# Side-chain changes in an antibody against a DUF2750 protein

The site on this DUF2750 domain-containing protein from Nitrospinaceae posed a problem of mixed chemistry. Acidic and basic side chains lay close together, needing partners to replace the water lost on binding, while tryptophans and aliphatic residues nearby offered nonpolar surface. An antibody Fv had to accommodate both. All structures and binding effects described here, however believable, were computed rather than measured.

Target: MSQEMDENQFQTLIKLDPGQRYRFAIQKFIETEEVWSLAEDQLWAVGQDPMGRQFLPIWPHPDLANRCRTNNWTGYHPRVITLKAWQERWISGIHSANKFISVFPVPKAGAVMVSPERMRRDLDAQMNLGNQ

Starting antibody: VH: EVQLQQSGPELVKPGASVKMSCKASGYTFTYAFMHWVKQKPGQGLEWIGYIIPYNGKTKYNEKFKGKATLTSDKSSSTAYMELSSLASEDSAVYYCARREGENGFSYWGQGTLVTVSA VL: NIMMTQSPSSLAVSAGEKVTMSCKSSQSLLDNLSLKRGLAWYQQKPGQSPKLLIYWLSYLESGVPDRFTGSGSGTDFTLTISSVQAEDLAVYYCHQDNRHHTFGGGTKLEIK

A model of the two together, with the target as the first chain:
């Protein structure tokens, strides 16, 4: 619990616009090698946007995910996916299931919605910048 | 490396309670659910339930509600299971286990043998 | 609850032979994201804790030899060992983890 997020940290991050939250999250996924979502064991939280697109929500921190346990997601809990598993299995699986990824949603605000392939490219690009 | 170290064997009388431990190391304890599994001698595996160390929430197999109580202590990275009102059918090896990411149970403790004897 | 049925309960083969064993679920194991089938296989050697071999129907756990193969569709699943070795003497369990957790009754593999 050495990485608990206090209210000031949370308020700072939720004031970022969706694009800023997306870039922040990509950096954190690489830095921590962790992707957080909400689950009840193997039942994962799935959302649907107003256009009918189904998505898996993800966050760069468990406390950020925990604060989004509202409405249909109150029975779910923060659960980590390693970046390795994300890149090797999850991205292709979400693609095959015709779903999208919502990156760093916050209460009462939208988030960047990306295709799994776009997120793969963004992760690869950011990792390559670290190599330069 | 991830390790799950369980407490030693228990010899107990019918009607008593026993509390066993599973100490985790090699990962952040609050990052993974801790599952418990029963195996009677010479028999198969039976899921008991899990605890979520992040917030202390639990889920139980209905068969074990009222029999097993799962708790955890974040500061010691230790999960606990208490079995109450012990009877001969509770004699078994009890495992703690966790997933690697969303795999199956990648990591298992060595098991705690509980023997209920009059 | 999802029931898991394994067959045969035991079998004996010679080293080098191909072995198949069966696991059947009472309902589909496709998860709510349609990402995977929540079917895993475990090996338990005498006196040891179970060891994960295969998860998501057919993905091999790290460090597990590639002679182990998981397959199946619908409610019928198979573990195959392409060329059995002496160290494969164990009981093998299938496991569903889509909703709660259910293990099959096990298949005991003996090496002649």
């Amino acid at each position: 619990m050495s990485q608990e997020m206090d209210e000031n940290q949370f308020q700072t991050l939720i004031k970022l616009d969706p694009g800023q939250r997306y870039r922040f999250a990509i950096q954190k996924f690489i830095e921590t090698e962790e992707v957080w979502s909400l689950a009840e064991d193997q039942l994962w939280a799935v959302g649907q946007d107003p256009m009918g697109r189904q998505f898996l929500p993800i966050w760069p921190h468990p406390d950020l995910a925990n604060r989004c346990r509202t409405n249909n997601w109150t029975g779910y809990h923060p659960r980590v996916i390693t970046l390795k598993a994300w890149q090797e299995r999850w991205i292709s699986g979400i693609h095959s299931a015709n779903k999208f990824i919502s990156v760093f949603p916050v209460p009462k605000a939208g988030a960047v919605m990306v295709s799994p392939e776009r997120m793969r490219r963004d992760l690869d690009a950011q990792m390559n910048l670290g190599n330069q | 490396e991830v390790q799950l170290q369980q407490s030693g064997p228990e010899l107990v009388k019918p009607g008593a309670s026993v509390k066993m431990s599973c100490k985790a190391s090699g990962y952040t304890f609050t990052y993974a659910f801790m599952h418990w599994v029963k195996q009677k001698p010479g028999q198969g595996l039976e899921w008991i339930g899990y605890i979520i160390p992040y917030n202390g929430k639990t889920k139980y197999n209905e068969k074990f509600k009222g029999k097993a109580t799962l708790t955890s202590d974040k500061s010691s990275s230790t999960a606990y299971m208490e079995l109450s009102s012990l009877a001969s059918e509770d004699s078994a090896v009890y495992y703690c286990a966790r997933r690697e990411g969303e795999n199956g149970f990648s990591y298992w403790g060595q098991g705690t043998l509980v023997t209920v004897s009059a | 609850n999802i029931m898991m049925t394994q067959s045969p309960s035991s079998l004996a083969v010679s080293a080098g032979e191909k072995v198949t064993m069966s696991c059947k679920s009472s309902q589909s194991l496709l998860d709510n994201l349609s990402l995977k089938r929540g079917l895993a296989w475990y090996q338990q050697k005498p006196g040891q804790s179970p060891k994960l071999l295969i998860y998501w129907l057919s993905y091999l756990e790290s460090g597990v030899p590639d002679r182990f193969t998981g397959s199946g569709s619908g409610t019928d699943f198979t573990l195959t060992i392409s060329s059995v070795q002496a160290e494969d003497l164990a009981v093998y369990y299938c496991h569903q983890d889509n909703r709660h957790h259910t293990f099959g009754g096990g298949t005991k593999l003996e090496i002649k």

Residues are numbered sequentially along each chain, not by an antibody convention. Each mutant was built on the running best and compared with it.

1. Light G38Y and Y59K were made together. G38, in CDR-L1, had no lasting target contact, while Y59, in CDR-L2, lay against target R89. The modelled interface improved, and this mutant became the running best. Y38 rested on target Q42, whereas K59 found no steady partner. The added surface may have helped, but neither replacement was tested alone.

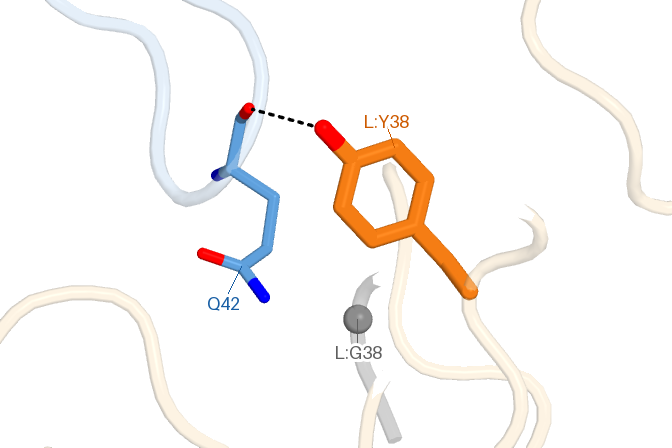
Light G38Y is shown near target Q42, with old side chains in gray, new ones in orange and target residues in blue. Only one of the repeated predictions is pictured each time, with dashes for its possible hydrogen bonds; some don't hold up in repeat predictions, and the text doesn't count them.

2. Light Y38T shrank the side chain resting on target Q42. Predicted binding was stronger, and the threonine was carried forward. T38 only grazed Q42, but light N32 regained its hydrogen bond to the backbone of target W44, and light D97 no longer sat close to the like-charged target D41. The smaller residue probably let its neighbors settle.

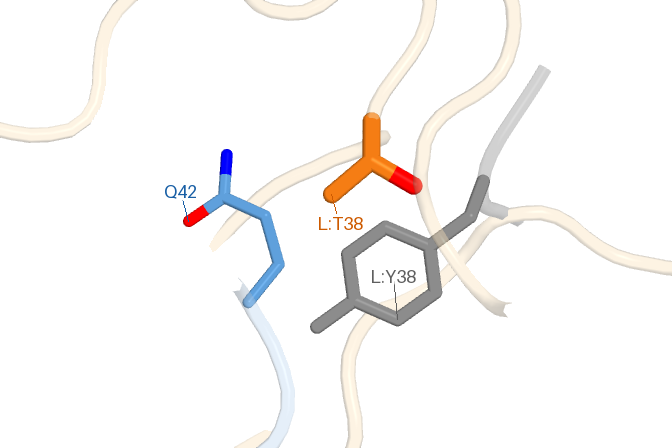
Light Y38T is shown with target Q42.

3. Light S34A and L35N altered CDR-L1, where S34 brushed target A97 and L35 nestled against target W90, G93 and I94. Predicted affinity fell sharply. A34 made only glancing contacts and N35 held none, suggesting that a polar amide was a poor substitute for leucine on this nonpolar stretch of helix, although both residues had changed.

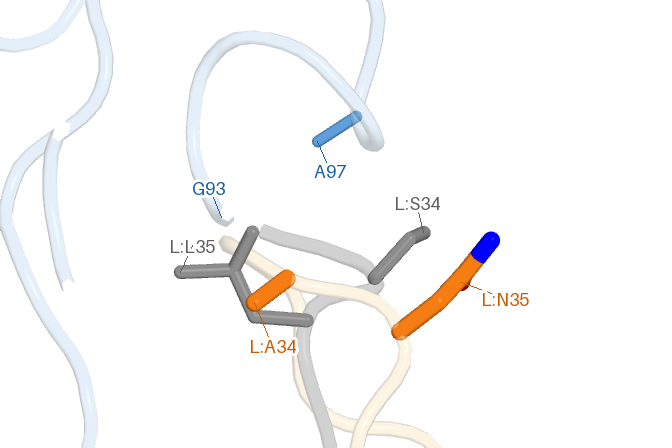
Light L35N and S34A are shown with target G93 and A97.

4. Heavy N55D put a negative charge on a CDR-H2 residue that hydrogen-bonded to target H77. The modelled interface deteriorated greatly. D55 kept that bond, so the contacts did not explain the loss. The cost of taking a charged group out of water is one possibility.

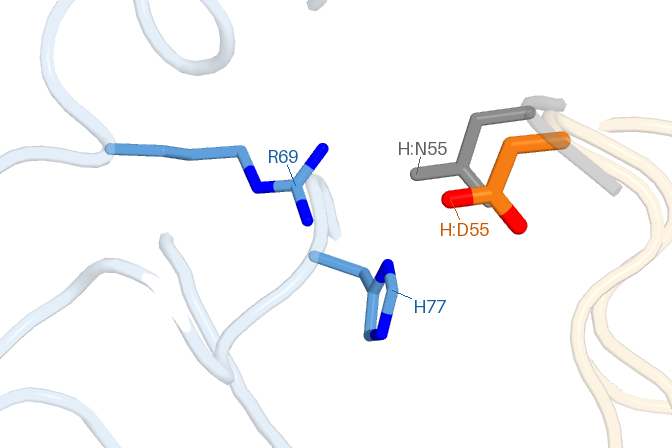
Heavy N55D is shown with target R69 and H77.

5. Light L33I reshaped a CDR-L1 leucine lying among target W44, L56, W90 and K99. Predicted binding was much weaker. I33 traded target L56 for V46, light N32 lost its hold on target L43 and W44, and light L35 left target W90. Isoleucine branches closer to the backbone than leucine, which may have displaced the loop.

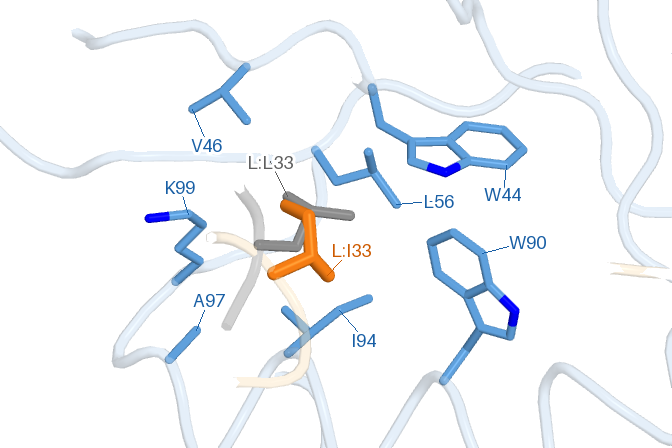
Light L33I is shown among target W44, V46, L56, W90 and K99.

6. Heavy F33H exchanged the CDR-H1 ring that leaned on target D41 for a smaller, polar one. Predicted affinity fell. H33 merely skimmed target D41 and R79, and light D97 lost its contacts with target Q42. In these surroundings, histidine apparently gave up a close fit without earning a hydrogen bond.

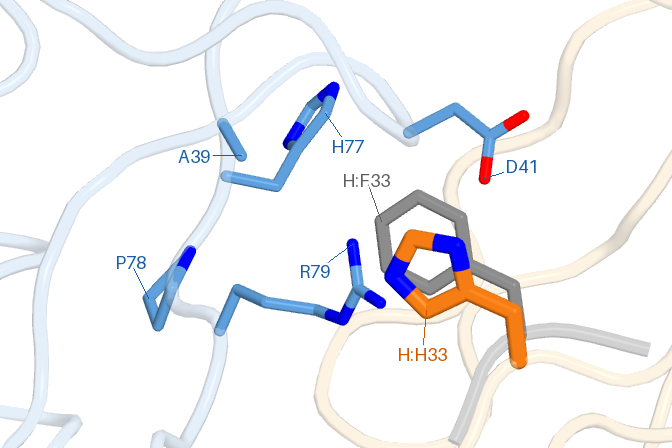
Heavy F33H is shown with target D41, H77 and R79.

7. Heavy E100Y replaced a CDR-H3 glutamate that had no stable target partner. The modelled interface deteriorated. Y100 reached target V80 and T82, but heavy Y31 lost its hydrogen bond to target E34, and heavy F33 moved off target D41. The new ring seemed to cost more than it added here.

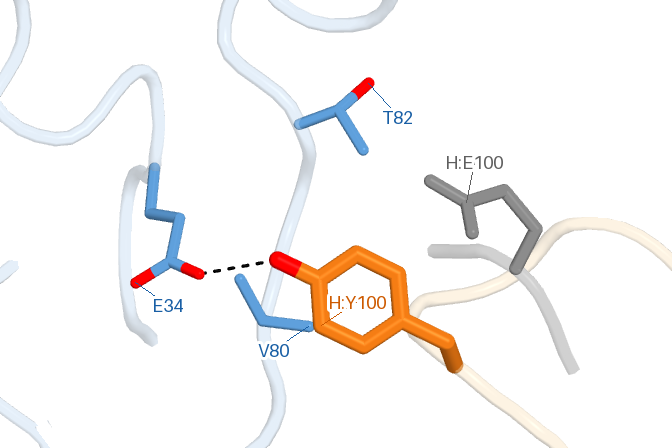
Heavy E100Y is shown with target E34, V80 and T82.

8. Heavy E100Y was combined with light N32I and S34A. Heavy E100 had been unengaged and light S34 nearly so, but light N32, in CDR-L1, touched target L43 and hydrogen-bonded to the W44 backbone. Predicted binding was far weaker, and no reliable bound arrangement emerged. An isoleucine side chain cannot form hydrogen bonds, a plausible but unisolated cause.

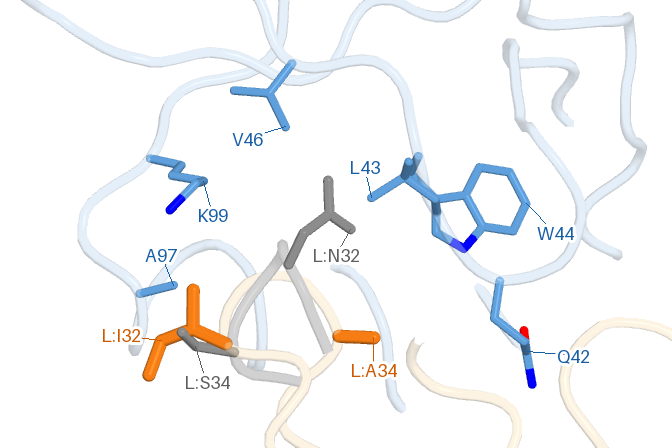
Light N32I and S34A are shown near target L43, W44 and A97.

9. Heavy F33H was paired with light N32I, changing a ring beside target D41 and the amide bonded to target W44. Predicted affinity dropped steeply, and the antibody could not be placed with confidence. F33H alone had cost less, which cast further suspicion on N32I.

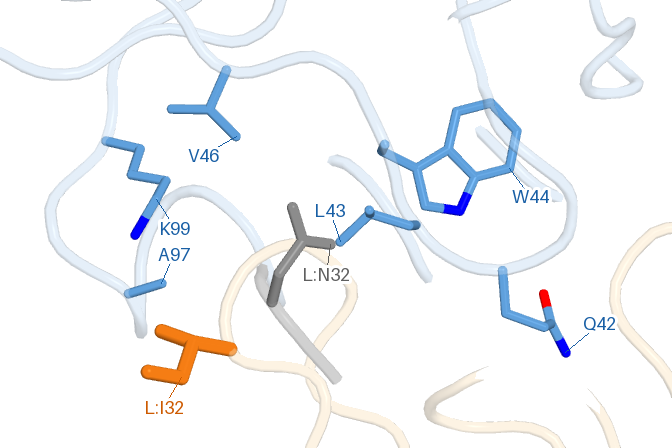
Light N32I is shown near target Q42, L43 and W44.

10. Light N98L made a CDR-L3 position with no persistent target contact nonpolar. Predicted binding was weaker. L98 did settle against target L43, a seemingly suitable partner, so the contacts left this result unexplained.

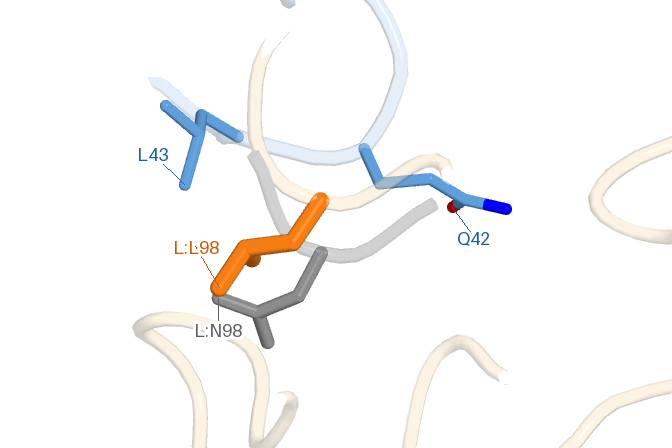
Light N98L is shown with target Q42 and L43.

11. Heavy N55D and light N98L together replaced the asparagine bonded to target H77 and the unengaged one in CDR-L3. The modelled interface deteriorated severely, leaving the binding geometry uncertain. Each replacement had been unfavorable alone, and neither rescued the other.

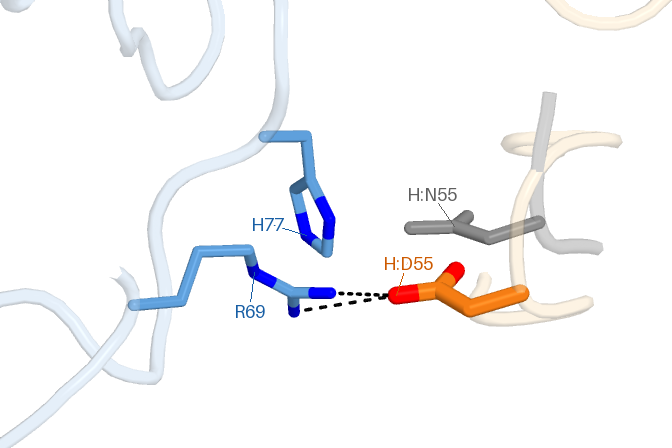
Heavy N55D is shown near target R69 and H77.

12. Heavy N55D and E100Y were joined by light S34A. Of the original residues, only heavy N55 had a firm partner, target H77. Predicted affinity fell. D55 kept its hydrogen bond and added a salt bridge to target R69, Y100 met target V80, and A34 stayed free, while heavy Y31 lost target E34. The salt bridge may explain why the decline was milder than with N55D alone.

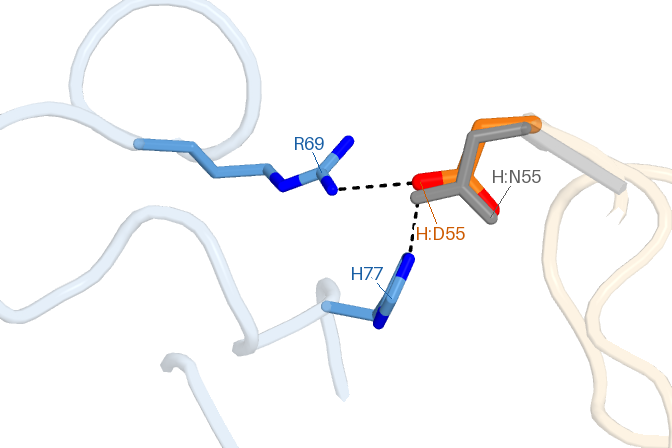
Heavy N55D is shown with target R69 and H77.

13. Heavy R99Q accompanied light N32I and S34A. R99, in CDR-H3, formed a salt bridge with target D41 and touched Q42, though it also lay near the like-charged target R79. Light N32 held the target W44 backbone, and light S34 skimmed target A97. Predicted binding weakened greatly, with no dependable model of the complex. Removing both the salt bridge and the amide probably hurt, but their shares could not be separated.

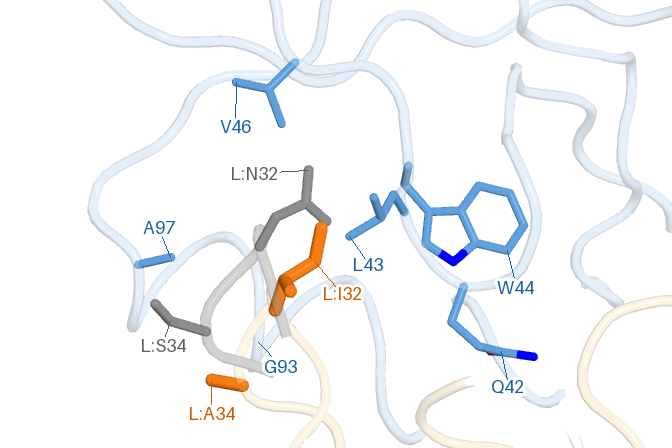
Light N32I and S34A are shown near target L43, W44 and A97.

14. Heavy F33H, K57H and E100Y spanned the heavy-chain CDRs. F33 had leaned on target D41, K57 in CDR-H2 had lain against target H77, and E100 had been free. Predicted affinity rose greatly, making this mutant the running best. H33 lay against target R79, and H57 kept target H77 while hydrogen-bonding to target E40, as heavy Y50 now did too. Y100 covered target V80 and T82 and took over the hydrogen bond to target E34 from heavy Y31. Since F33H and E100Y had each been unfavorable alone, the replacements probably cooperated. K57H was never isolated and could not be given the credit.

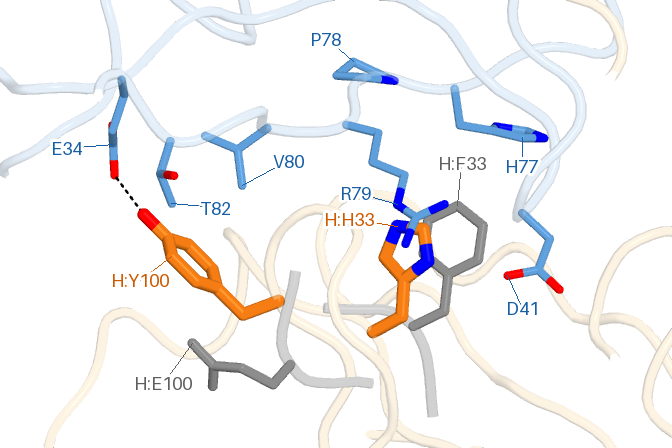
Heavy F33H and E100Y are shown with target E34, D41, R79, V80 and T82.

15. Heavy N55I was made with light K36Y and D97E. Heavy N55 hydrogen-bonded to target H77, light K36 in CDR-L1 brushed target Q42, W44, R89 and W90, and light D97 in CDR-L3 bonded to target Q42. The modelled interface deteriorated markedly. I55 touched H77 without a hydrogen bond, Y36 only grazed R89, and E97 kept its bond but fitted less closely. Light H101 also lost its bond to target D41. Disturbed polar pairing was a likely cause, though no single replacement could be blamed.

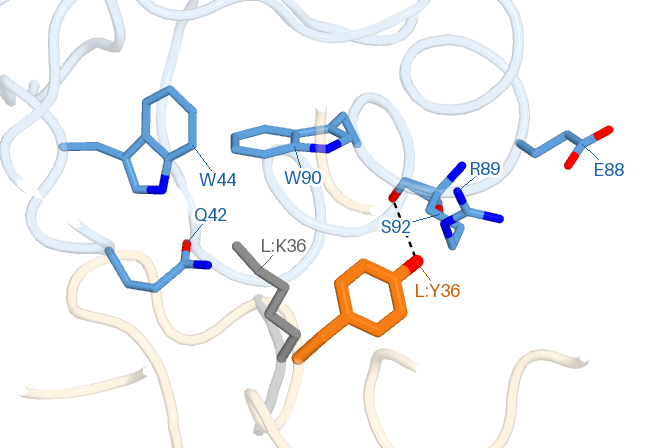
Light K36Y is shown with target Q42, W44, R89 and W90.

16. Light S34A was tested alone, at a position that now had no lasting target contact. Predicted binding was essentially unchanged, and the serine stayed. A34 was equally unengaged, suggesting that its companion replacements had driven the earlier losses, although those mutants had a different heavy chain.

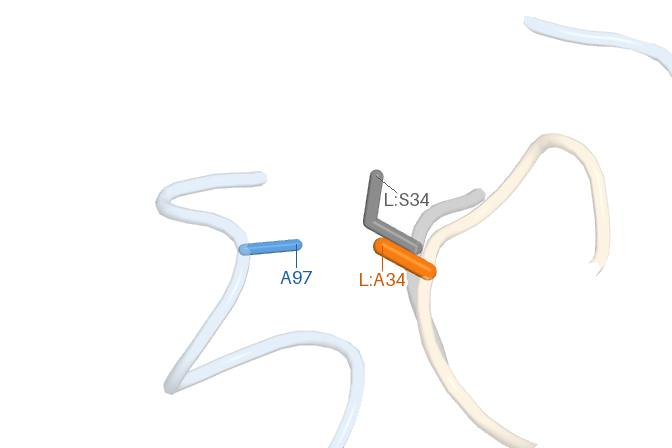
Light S34A is shown near target A97.

17. Heavy P53T changed a noncontacting CDR-H2 proline, while light H101T replaced a CDR-L3 histidine that touched and hydrogen-bonded to target D41. Predicted affinity held about level, and neither replacement was kept. Neither threonine engaged the target, and heavy Y50 lost its contacts with target E40 and D41. New hydrogen bonds, from heavy E102 to target W90 and from the light D97 backbone to target Q42, may have compensated.

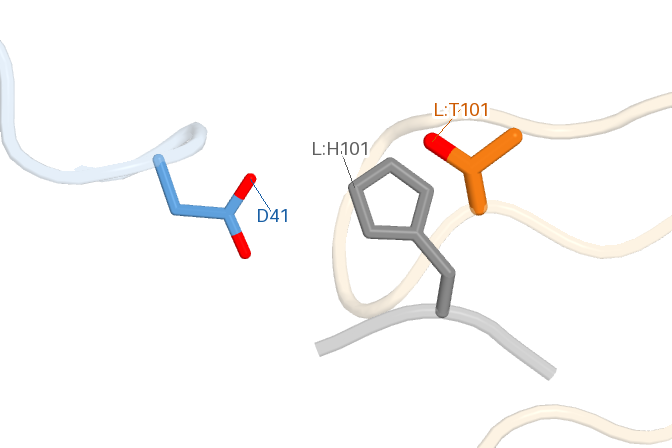
Light H101T is shown near target D41.

The best design overall was mutant 14, carrying light G38T and Y59K with heavy F33H, K57H and E100Y. Its predicted binding was far stronger than that of the starting antibody. In its confidently modelled interface, light K59 also formed a salt bridge with target E88.

Final antibody: VH: EVQLQQSGPELVKPGASVKMSCKASGYTFTYAHMHWVKQKPGQGLEWIGYIIPYNGHTKYNEKFKGKATLTSDKSSSTAYMELSSLASEDSAVYYCARRYGENGFSYWGQGTLVTVSA VL: NIMMTQSPSSLAVSAGEKVTMSCKSSQSLLDNLSLKRTLAWYQQKPGQSPKLLIYWLSKLESGVPDRFTGSGSGTDFTLTISSVQAEDLAVYYCHQDNRHHTFGGGTKLEIK

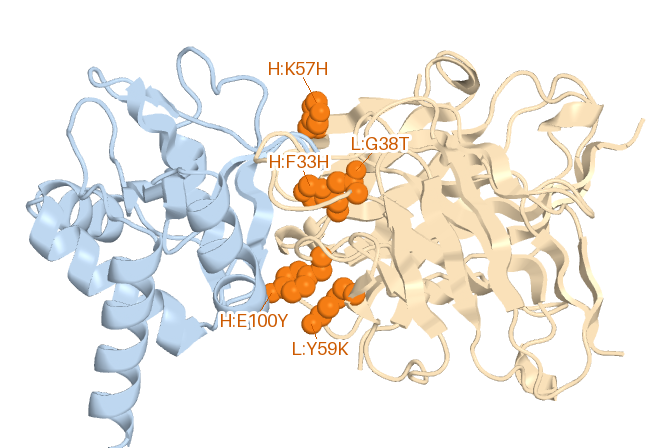
The whole final complex is shown with the target in pale blue, the antibody in pale orange and the side chains that differ from the start as orange spheres.

Around target W44, W90 and I94, the predictions favored leucines at light 33 and 35, supported by an asparagine at light 32 bonded to the target backbone. Along the target loop from E40 to Q42, they favored polar partners, including heavy Y50, heavy R99 and light D97, with threonine preferred to tyrosine at light 38. Target H77 was best served by a neutral amide at heavy 55, beside heavy Y54 against target P62, D63 and N66. Histidines at heavy 33 and 57 and tyrosine at heavy 100 were favored as a set, engaging target R79, E40 and E34 respectively.

The predictions argued against aspartate at heavy 55, isoleucine at light 33 and leucine at light 98. Less directly, they discouraged a nonpolar residue at light 32 or a polar one at light 35. Light 34 tolerated either serine or alanine. Added contact alone did not reliably strengthen predicted binding, so each replacement is best judged together with what its neighbors gain or lose.